Side-chain swaps in a minibinder against phosphomevalonate kinase

The starting design is a 70-residue minibinder that lays two helices, joined by a loop, against a mostly helical surface of phosphomevalonate kinase from Pancrustacea. Every structure and binding effect described here is a computed prediction, not a measurement.

Target sequence, possibly one domain of the protein: MVNCLLFFLVGWLVSDKFLNNMPKLILLFSGKRKSGKDKITDLLFERVKEEAVLIKISAPIKSHFSKSQGLDYDQLMSTSSYKEQFRLEMIKWSEQVRQSDHGHFCRAAIEMTNADKKPIWIVSDMRRQTDLQWFRDNYEHITTVRVWSSEEQRTDRGWVFTSGIDDQETECDLDSVGEWDLIIENNGTLDDLQSDIERIVKIVKQAAGTT

Starting binder: MTEAEKQIEKKLKENYKLVLKLYKEMIELIEKTDNKGKQQDIERRAMIQIHKYNEKDLEQAIEVLKEAAQ

This is the structural model for those sequences.
């Protein structure tokens, strides 16, 4: 009895120590172009940046193109139109990489941000079911958040349907996801948006243990 | 040794064998993979599963010890 219990406790302590280095919460944000997803995740991050890291799965893709083609990384990461010249090529290349390794860009994005230093991870730009599945297979404590806007609202923000982009899997793959843990409708008043952000801030603070 | 104590010792030994099998399978899968990122995925997934098994058996061991203390 005592020897078996001792061996068990040592084994448990090893696995427990490994898992204590994992994040306490991962927020996976998704939304179509011009849904307001980036603004919402930036506002959230400003409220919780002591506990959280902001992770963009697109960052390693844009980093690759900056290095391999001499492009301006800061402009690729910005909201400017600069990235539109290269969007189709980035989609084609990233999809080829995903076919051989579904987790490549998720892992690269986590590493680029030193995310292991923070208990809360905000992934602002999840686009593929393989990204969602990779996080579900490799981590616990995942909350999925879909940012939704009507086509009218997206059009008012400058969205123009673009064949080769808006009909690709990087925009459409998550349309068949049946359940999201949270849905943020970005069609309403500023008060509704602030209320949704406050709700998520409370979830983050509670998971991190900072109230 | 009581019958309850024998049952929990048997379950702890069965769990220990399962945990060792999971570690062995993890090492074999890592050795078949050249991709460092996929190796990290294998380790992470295995450690999550091992932790779940260890936690379940800890709860059972505590319950047997509580019964023995009556």
């Amino acid at each position: 009895m005592v020897n078996c219990l001792l061996f068990f406790l040592v084994g448990w302590l090893v696995s427990d120590k490994f898992l204590n280095n994992m994040p306490k919460l991962i927020l996976l944000f998704s939304g179509k172009r011009k849904s307001g997803k980036d603004k919402i995740t930036d506002l959230l991050f400003e409220r919780v940046k002591e506990e959280a890291v902001l992770i963009k799965i697109s960052a390693p893709i844009k980093s690759h193109f900056s290095k391999s083609q001499g492009l301006d990384y800061d402009q690729l990461m910005s909201t400017s139109s600069y990235k539109e010249q290269f969007r189709l090529e980035m989609i084609k290349w990233s999809e080829q990489v995903r076919q051989s390794d579904h987790g490549h860009f998720c892992r690269a994005a986590i590493e680029m941000t030193n995310a292991d230093k923070k208990p809360i991870w905000i992934v602002s730009d999840m686009r593929r079911q393989t990204d969602l599945q990779w996080f579900r297979d490799n981590y616990e404590h995942i909350t999925t958040v879909r940012v939704w806007s009507s086509e009218e609202q997206r059009t008012d923000r400058g969205w123009v349907f673009t064949s080769g982009i808006d009909d690709q899997e990087t925009e459409c793959d998550l349309d068949s996801v049946g359940e999201w843990d949270l849905i943020i409708e970005n069609n309403g008043t500023l008060d509704d948006l602030q209320s949704d952000i406050e709700r998520i801030v409370k979830i983050v603070k509670q998971a991190a243990g900072t109230t | 040794m009581t019958e309850a104590e024998k049952q929990i010792e048997k379950k702890l030994k069965e769990n220990y064998k399962l945990v060792l099998k999971l570690y062995k399978e993890m090492i074999e899968l890592i050795e078949k993979t050249d991709n460092k990122g996929k190796q990290q995925d294998i380790e992470r997934r295995a450690m999550i599963q091992i932790h779940k098994y260890n936690e379940k058996d800890l709860e059972q061991a505590i319950e047997v010890l509580k019964e023995a203390a009556q």

The binder's first helix lies by the target's Met1, Cys4, Leu5 and Phe8, and its loop reaches target Asp101. The second helix runs from target Arg107, Trp134 and Asn138 past Phe18 to Trp12 and Phe8. Each variant is made from, and compared with, the baseline, meaning the best design so far.

1. Ile50, on the binder's second helix, only grazes target Ser15. What does I50L do? Result: The variant ranks lower and is set aside. Leucine settles against Ser15, but contacts with target Met1, Cys4 and Met22 are lost elsewhere, so moving the side chain's branch point may shift how the binder sits.

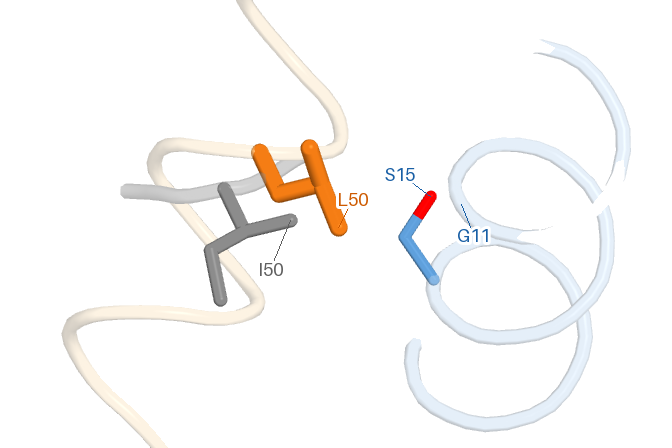
I50L beside target Gly11 and Ser15, with the old side chain in gray, the new one in orange and target residues in blue. In every panel, a dashed line is a polar contact in that particular model; the text counts only contacts that most of the models share.

2. On the binder's first helix, Asn15 lies just within reach of target Phe8. How does N15T fare? Result: The ranking is about level, and the baseline stands. Threonine rests on Phe8, while binder His51 loses its hydrogen bond to target Asp16. The two changes may cancel, or neither may matter much.

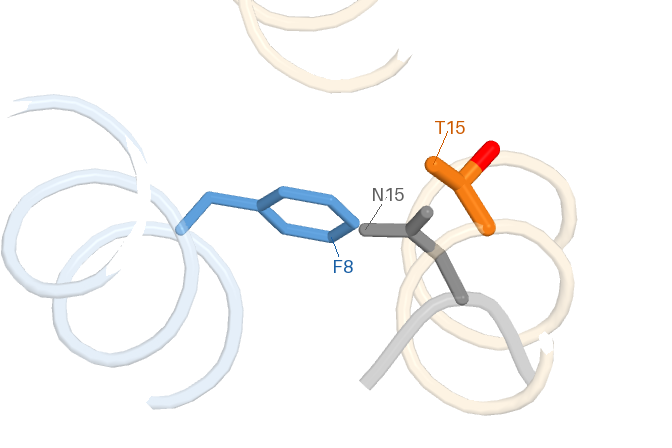
N15T next to target Phe8.

3. Binder Glu43, on the second helix, lies against target Phe18. Does the hydrophobic swap E43I make a difference? Result: The predicted effect is roughly neutral, so glutamate stays. Isoleucine makes no lasting contact with the target, which suggests that this position contributes little.

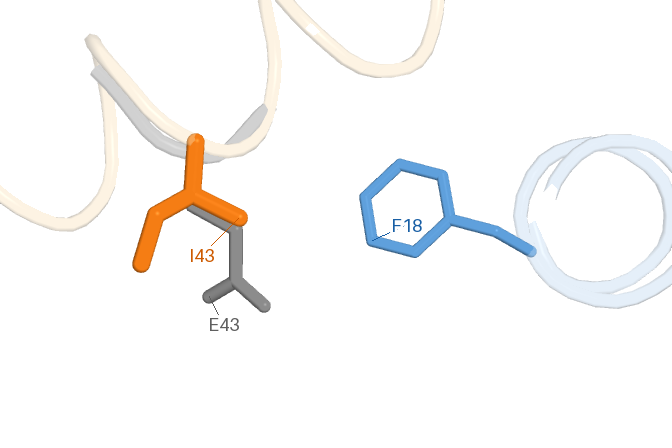
E43I with target Phe18.

4. Ala61, late in the binder's second helix, brushes target Leu5. What follows from A61M? Result: This is a better predicted binder and becomes the baseline. Methionine reaches target Phe8, binder Val19 meets target Phe7, and binder His51 gains a hydrogen bond to target Ser15, although some first-helix contacts with target Met1 and Cys4 go. The long, flexible side chain probably covers nonpolar surface that alanine leaves open.

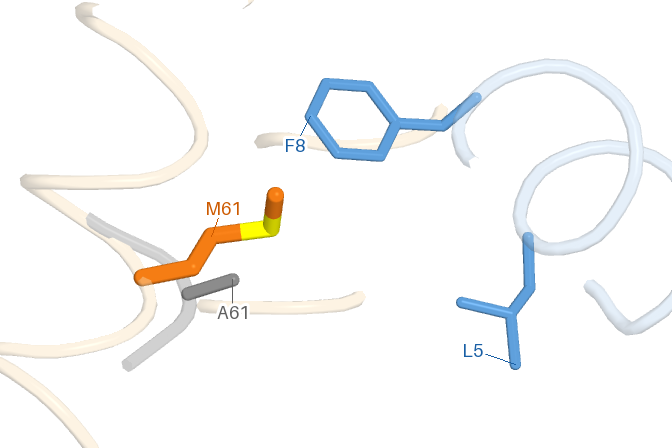
A61M with target Leu5 and Phe8.

5. In the binder's loop, Asn35 forms a hydrogen bond with target Asp101. What happens when N35R puts a positive charge there? Result: The variant ranks far lower and is dropped. It cannot be placed reliably on the target, so its contacts are unknown. Arginine may be too long for a spot that suits a short amide, and target Arg107 could repel it.

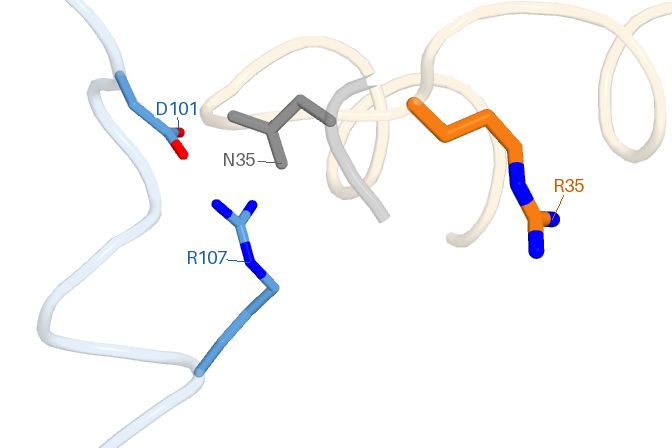
N35R, overlaid on the baseline's pose, with target Asp101 and Arg107.

6. On the binder's second helix, Arg44 touches target Phe18 and Met22 and hydrogen-bonds to Asn138 and Tyr139. Its neighbor Arg45 touches target Asp137 and also bonds to Asn138. How do R44M and R45W perform together? Result: The pair is expected to hurt badly, and both arginines stay. No trustworthy bound arrangement emerges. Losing the arginines' hydrogen bonds is a plausible cause, but neither swap can be blamed alone.

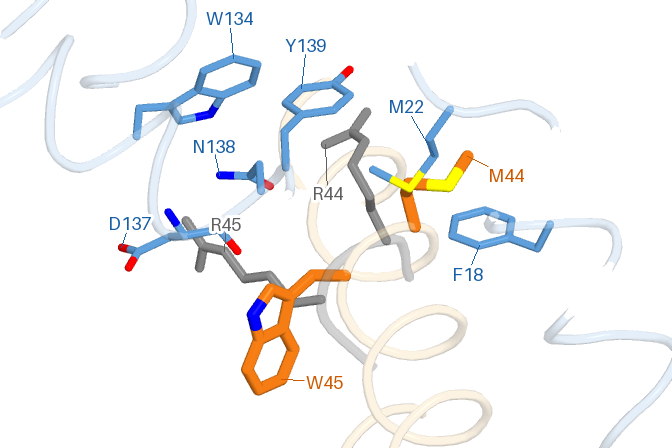
R44M and R45W, overlaid on the baseline's pose, with target Phe18, Met22, Trp134, Asp137, Asn138 and Tyr139.

7. Binder Glu55, on the second helix, makes only glancing contact with target Trp12. What does reversing its charge with E55K do? Result: The predicted effect is positive, and the swap joins the baseline. Lysine lies against Trp12, as does binder His51, which gives up its hydrogen bond to target Ser15. Lysine's long hydrocarbon stem and positive tip likely suit an electron-rich ring better than a carboxylate does.

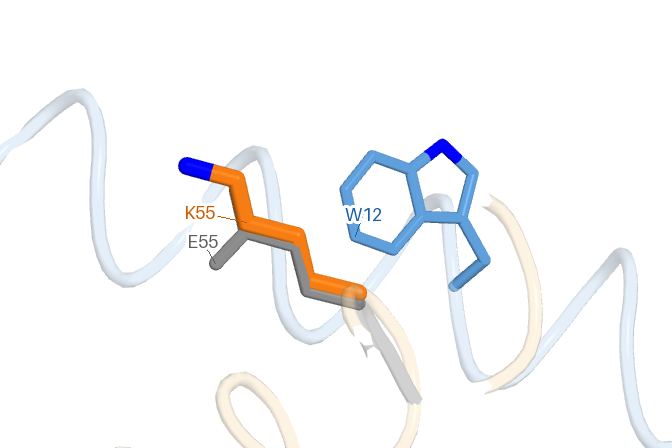
E55K beside target Trp12.

8. Asp41, early in the binder's second helix, forms a salt bridge with target Arg107, hydrogen-bonds to Trp134 and touches Asn138. Where does D41Q rank? Result: Far lower, so aspartate is retained. The modelled complex is too uncertain to show contacts. Glutamine is neutral and longer, so it presumably forfeits the salt bridge and fits the site less well.

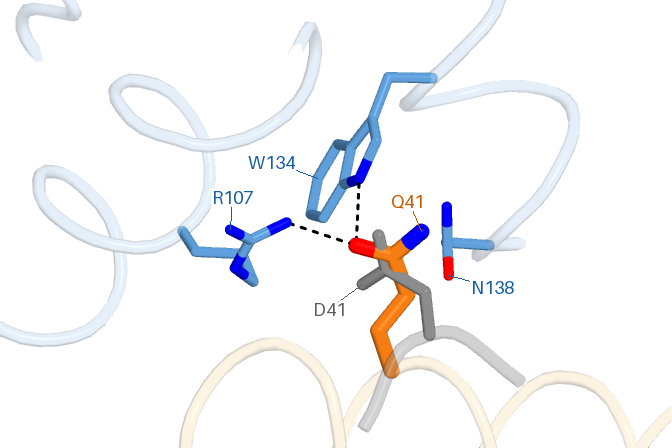
D41Q, overlaid on the baseline's pose, with target Arg107, Trp134 and Asn138.

9. Leu12, on the binder's first helix, nestles among target Cys4, Leu5 and Phe8. What comes of L12T? Result: The variant is a much poorer predicted binder and is not kept. Threonine reaches only Cys4. Binder Tyr16 and Val19 part from target Cys4 and Phe7, though binder Glu5 regains target Met1. A smaller, more polar side chain seems to leave this hydrophobic patch underfilled.

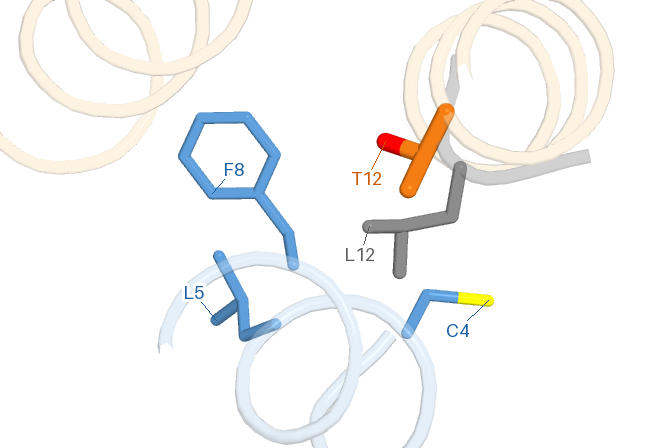
L12T among target Cys4, Leu5 and Phe8.

10. Binder Glu9, on the first helix, now touches target Met1, while binder Val64, on the second, has no stable target contact. What do E9D and V64I do in combination? Result: The variant ranks higher, and both swaps are carried forward. Asp9 still touches Met1, Ile64 stays off the interface, and binder His51 bonds to target Asp16. The contacts do not reveal which swap is responsible.

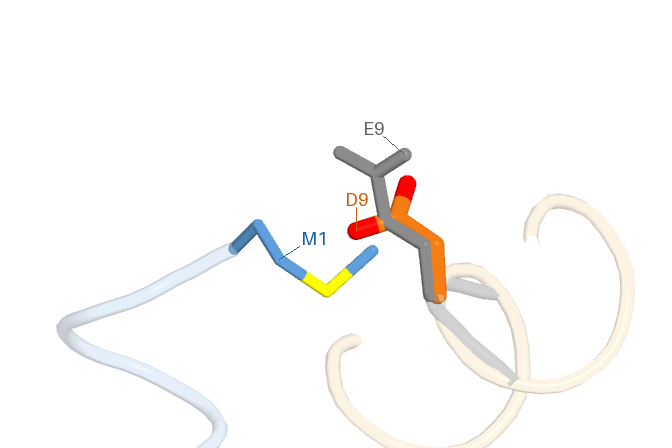
E9D beside target Met1.

11. Binder Arg44 bonds to target Asn138 and Tyr139, and Asn54, further along the same binder helix, rests on target Phe8. How does R44Y with N54T compare? Result: The predicted effect is strongly negative, leaving the baseline unchanged. Tyrosine keeps arginine's neighbors but makes neither hydrogen bond, and threonine adds target Trp12. Binder Leu12, Asp41 and Met47 lose touch with target Cys4, Asn138 and Ser15, respectively. The missing bonds may explain the drop, though N54T could share the blame.

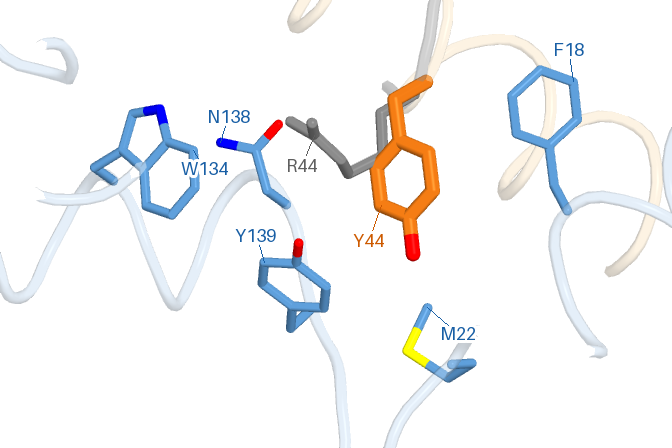
R44Y with target Phe18, Met22, Trp134, Asn138 and Tyr139.

12. What if binder Leu12, still against target Cys4, Leu5 and Phe8, takes a longer, charged side chain through L12K? Result: This swap is expected to hurt greatly, and leucine remains. Lysine merely skims Leu5. Binder Asn54 gains target Trp12, but binder Met47 loses target Ser15, and binder His51 loses target Trp12 and its bond to Asp16. As with threonine, the patch appears to need nonpolar bulk.

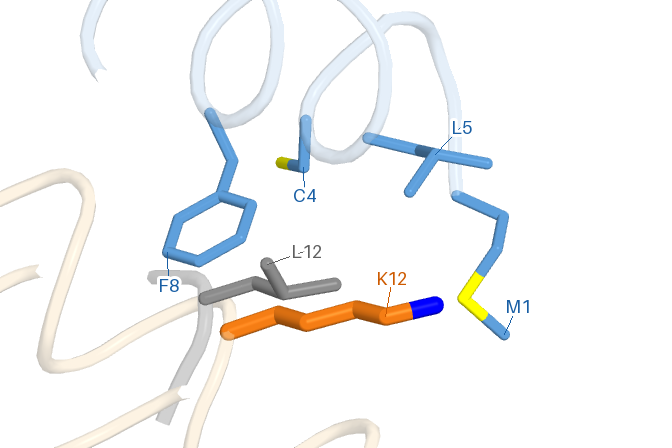
L12K with target Met1, Cys4, Leu5 and Phe8.

13. Met47, on the binder's second helix, spans target Val14, Ser15 and Phe18. What is the effect of M47V? Result: It gives a poorer predicted binder, so methionine stays. Valine keeps Ser15 and Phe18 but misses Val14, probably because it is too short. Binder Asp9 also leaves target Met1, and binder His51 no longer bonds to target Asp16.

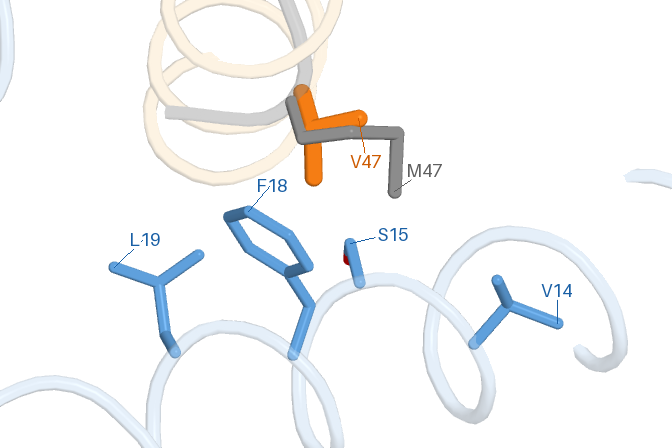
M47V with target Val14, Ser15, Phe18 and Leu19.

14. Binder Asp9 sits against target Met1. Does trimming it with D9A matter? Result: The variant ranks lower and is discarded. Alanine still touches Met1, so local packing does not explain the drop. The distant bond from binder His51 to target Asp16 disappears, but N15T loses it too at no clear cost.

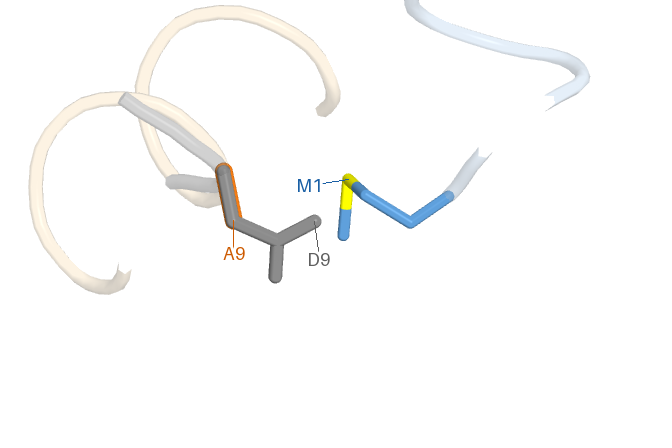
D9A beside target Met1.

15. Binder Asn54 contacts target Phe8. How does N54D, similar in shape but charged, turn out? Result: The predicted effect is negative, and asparagine is kept. Aspartate touches both Phe8 and target Trp12, but holding a negative charge against these rings may cost more than the added contact returns.

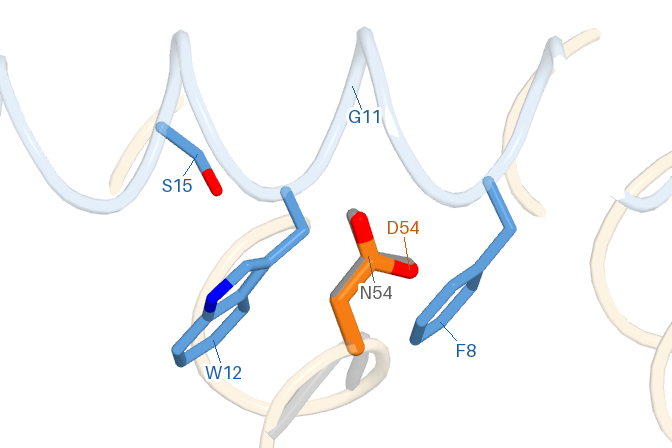
N54D with target Phe8, Gly11, Trp12 and Ser15.

The best design overall carries E9D, E55K, A61M and V64I. It ranks far higher than the start, and its interface is predicted with confidence.

Final binder: MTEAEKQIDKKLKENYKLVLKLYKEMIELIEKTDNKGKQQDIERRAMIQIHKYNKKDLEQMIEILKEAAQ

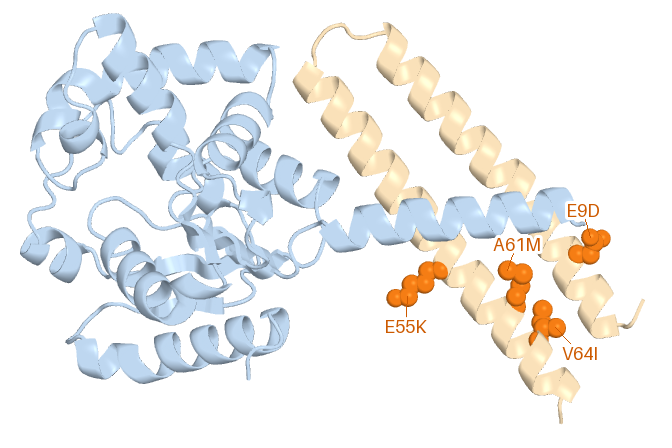
The whole final complex, with the target in pale blue, the binder in pale orange and the side chains that differ from the start as orange spheres.

Along the target's N-terminal helix, the predictions favor nonpolar side chains with enough reach: binder Leu12 against target Cys4, Leu5 and Phe8, binder Met47 across target Val14 and Phe18, and binder Met61 on target Phe8. Near target Phe8 and Trp12, they prefer the binder's neutral Asn54 and positive Lys55 to acids. Aspartate beats alanine at binder position 9, while Ile64 is supported only in combination with it.

At the polar end of the site, they favor a short acid at binder position 41 facing target Arg107, and asparagine at 35 facing target Asp101. They also favor arginines at 44 and 45 near target Asn138, though that evidence comes only from paired swaps. The binder changes to avoid are polar or charged residues at 12, a shorter side chain at 47, leucine at 50, and swaps that give up the polar end's salt bridge or hydrogen bonds.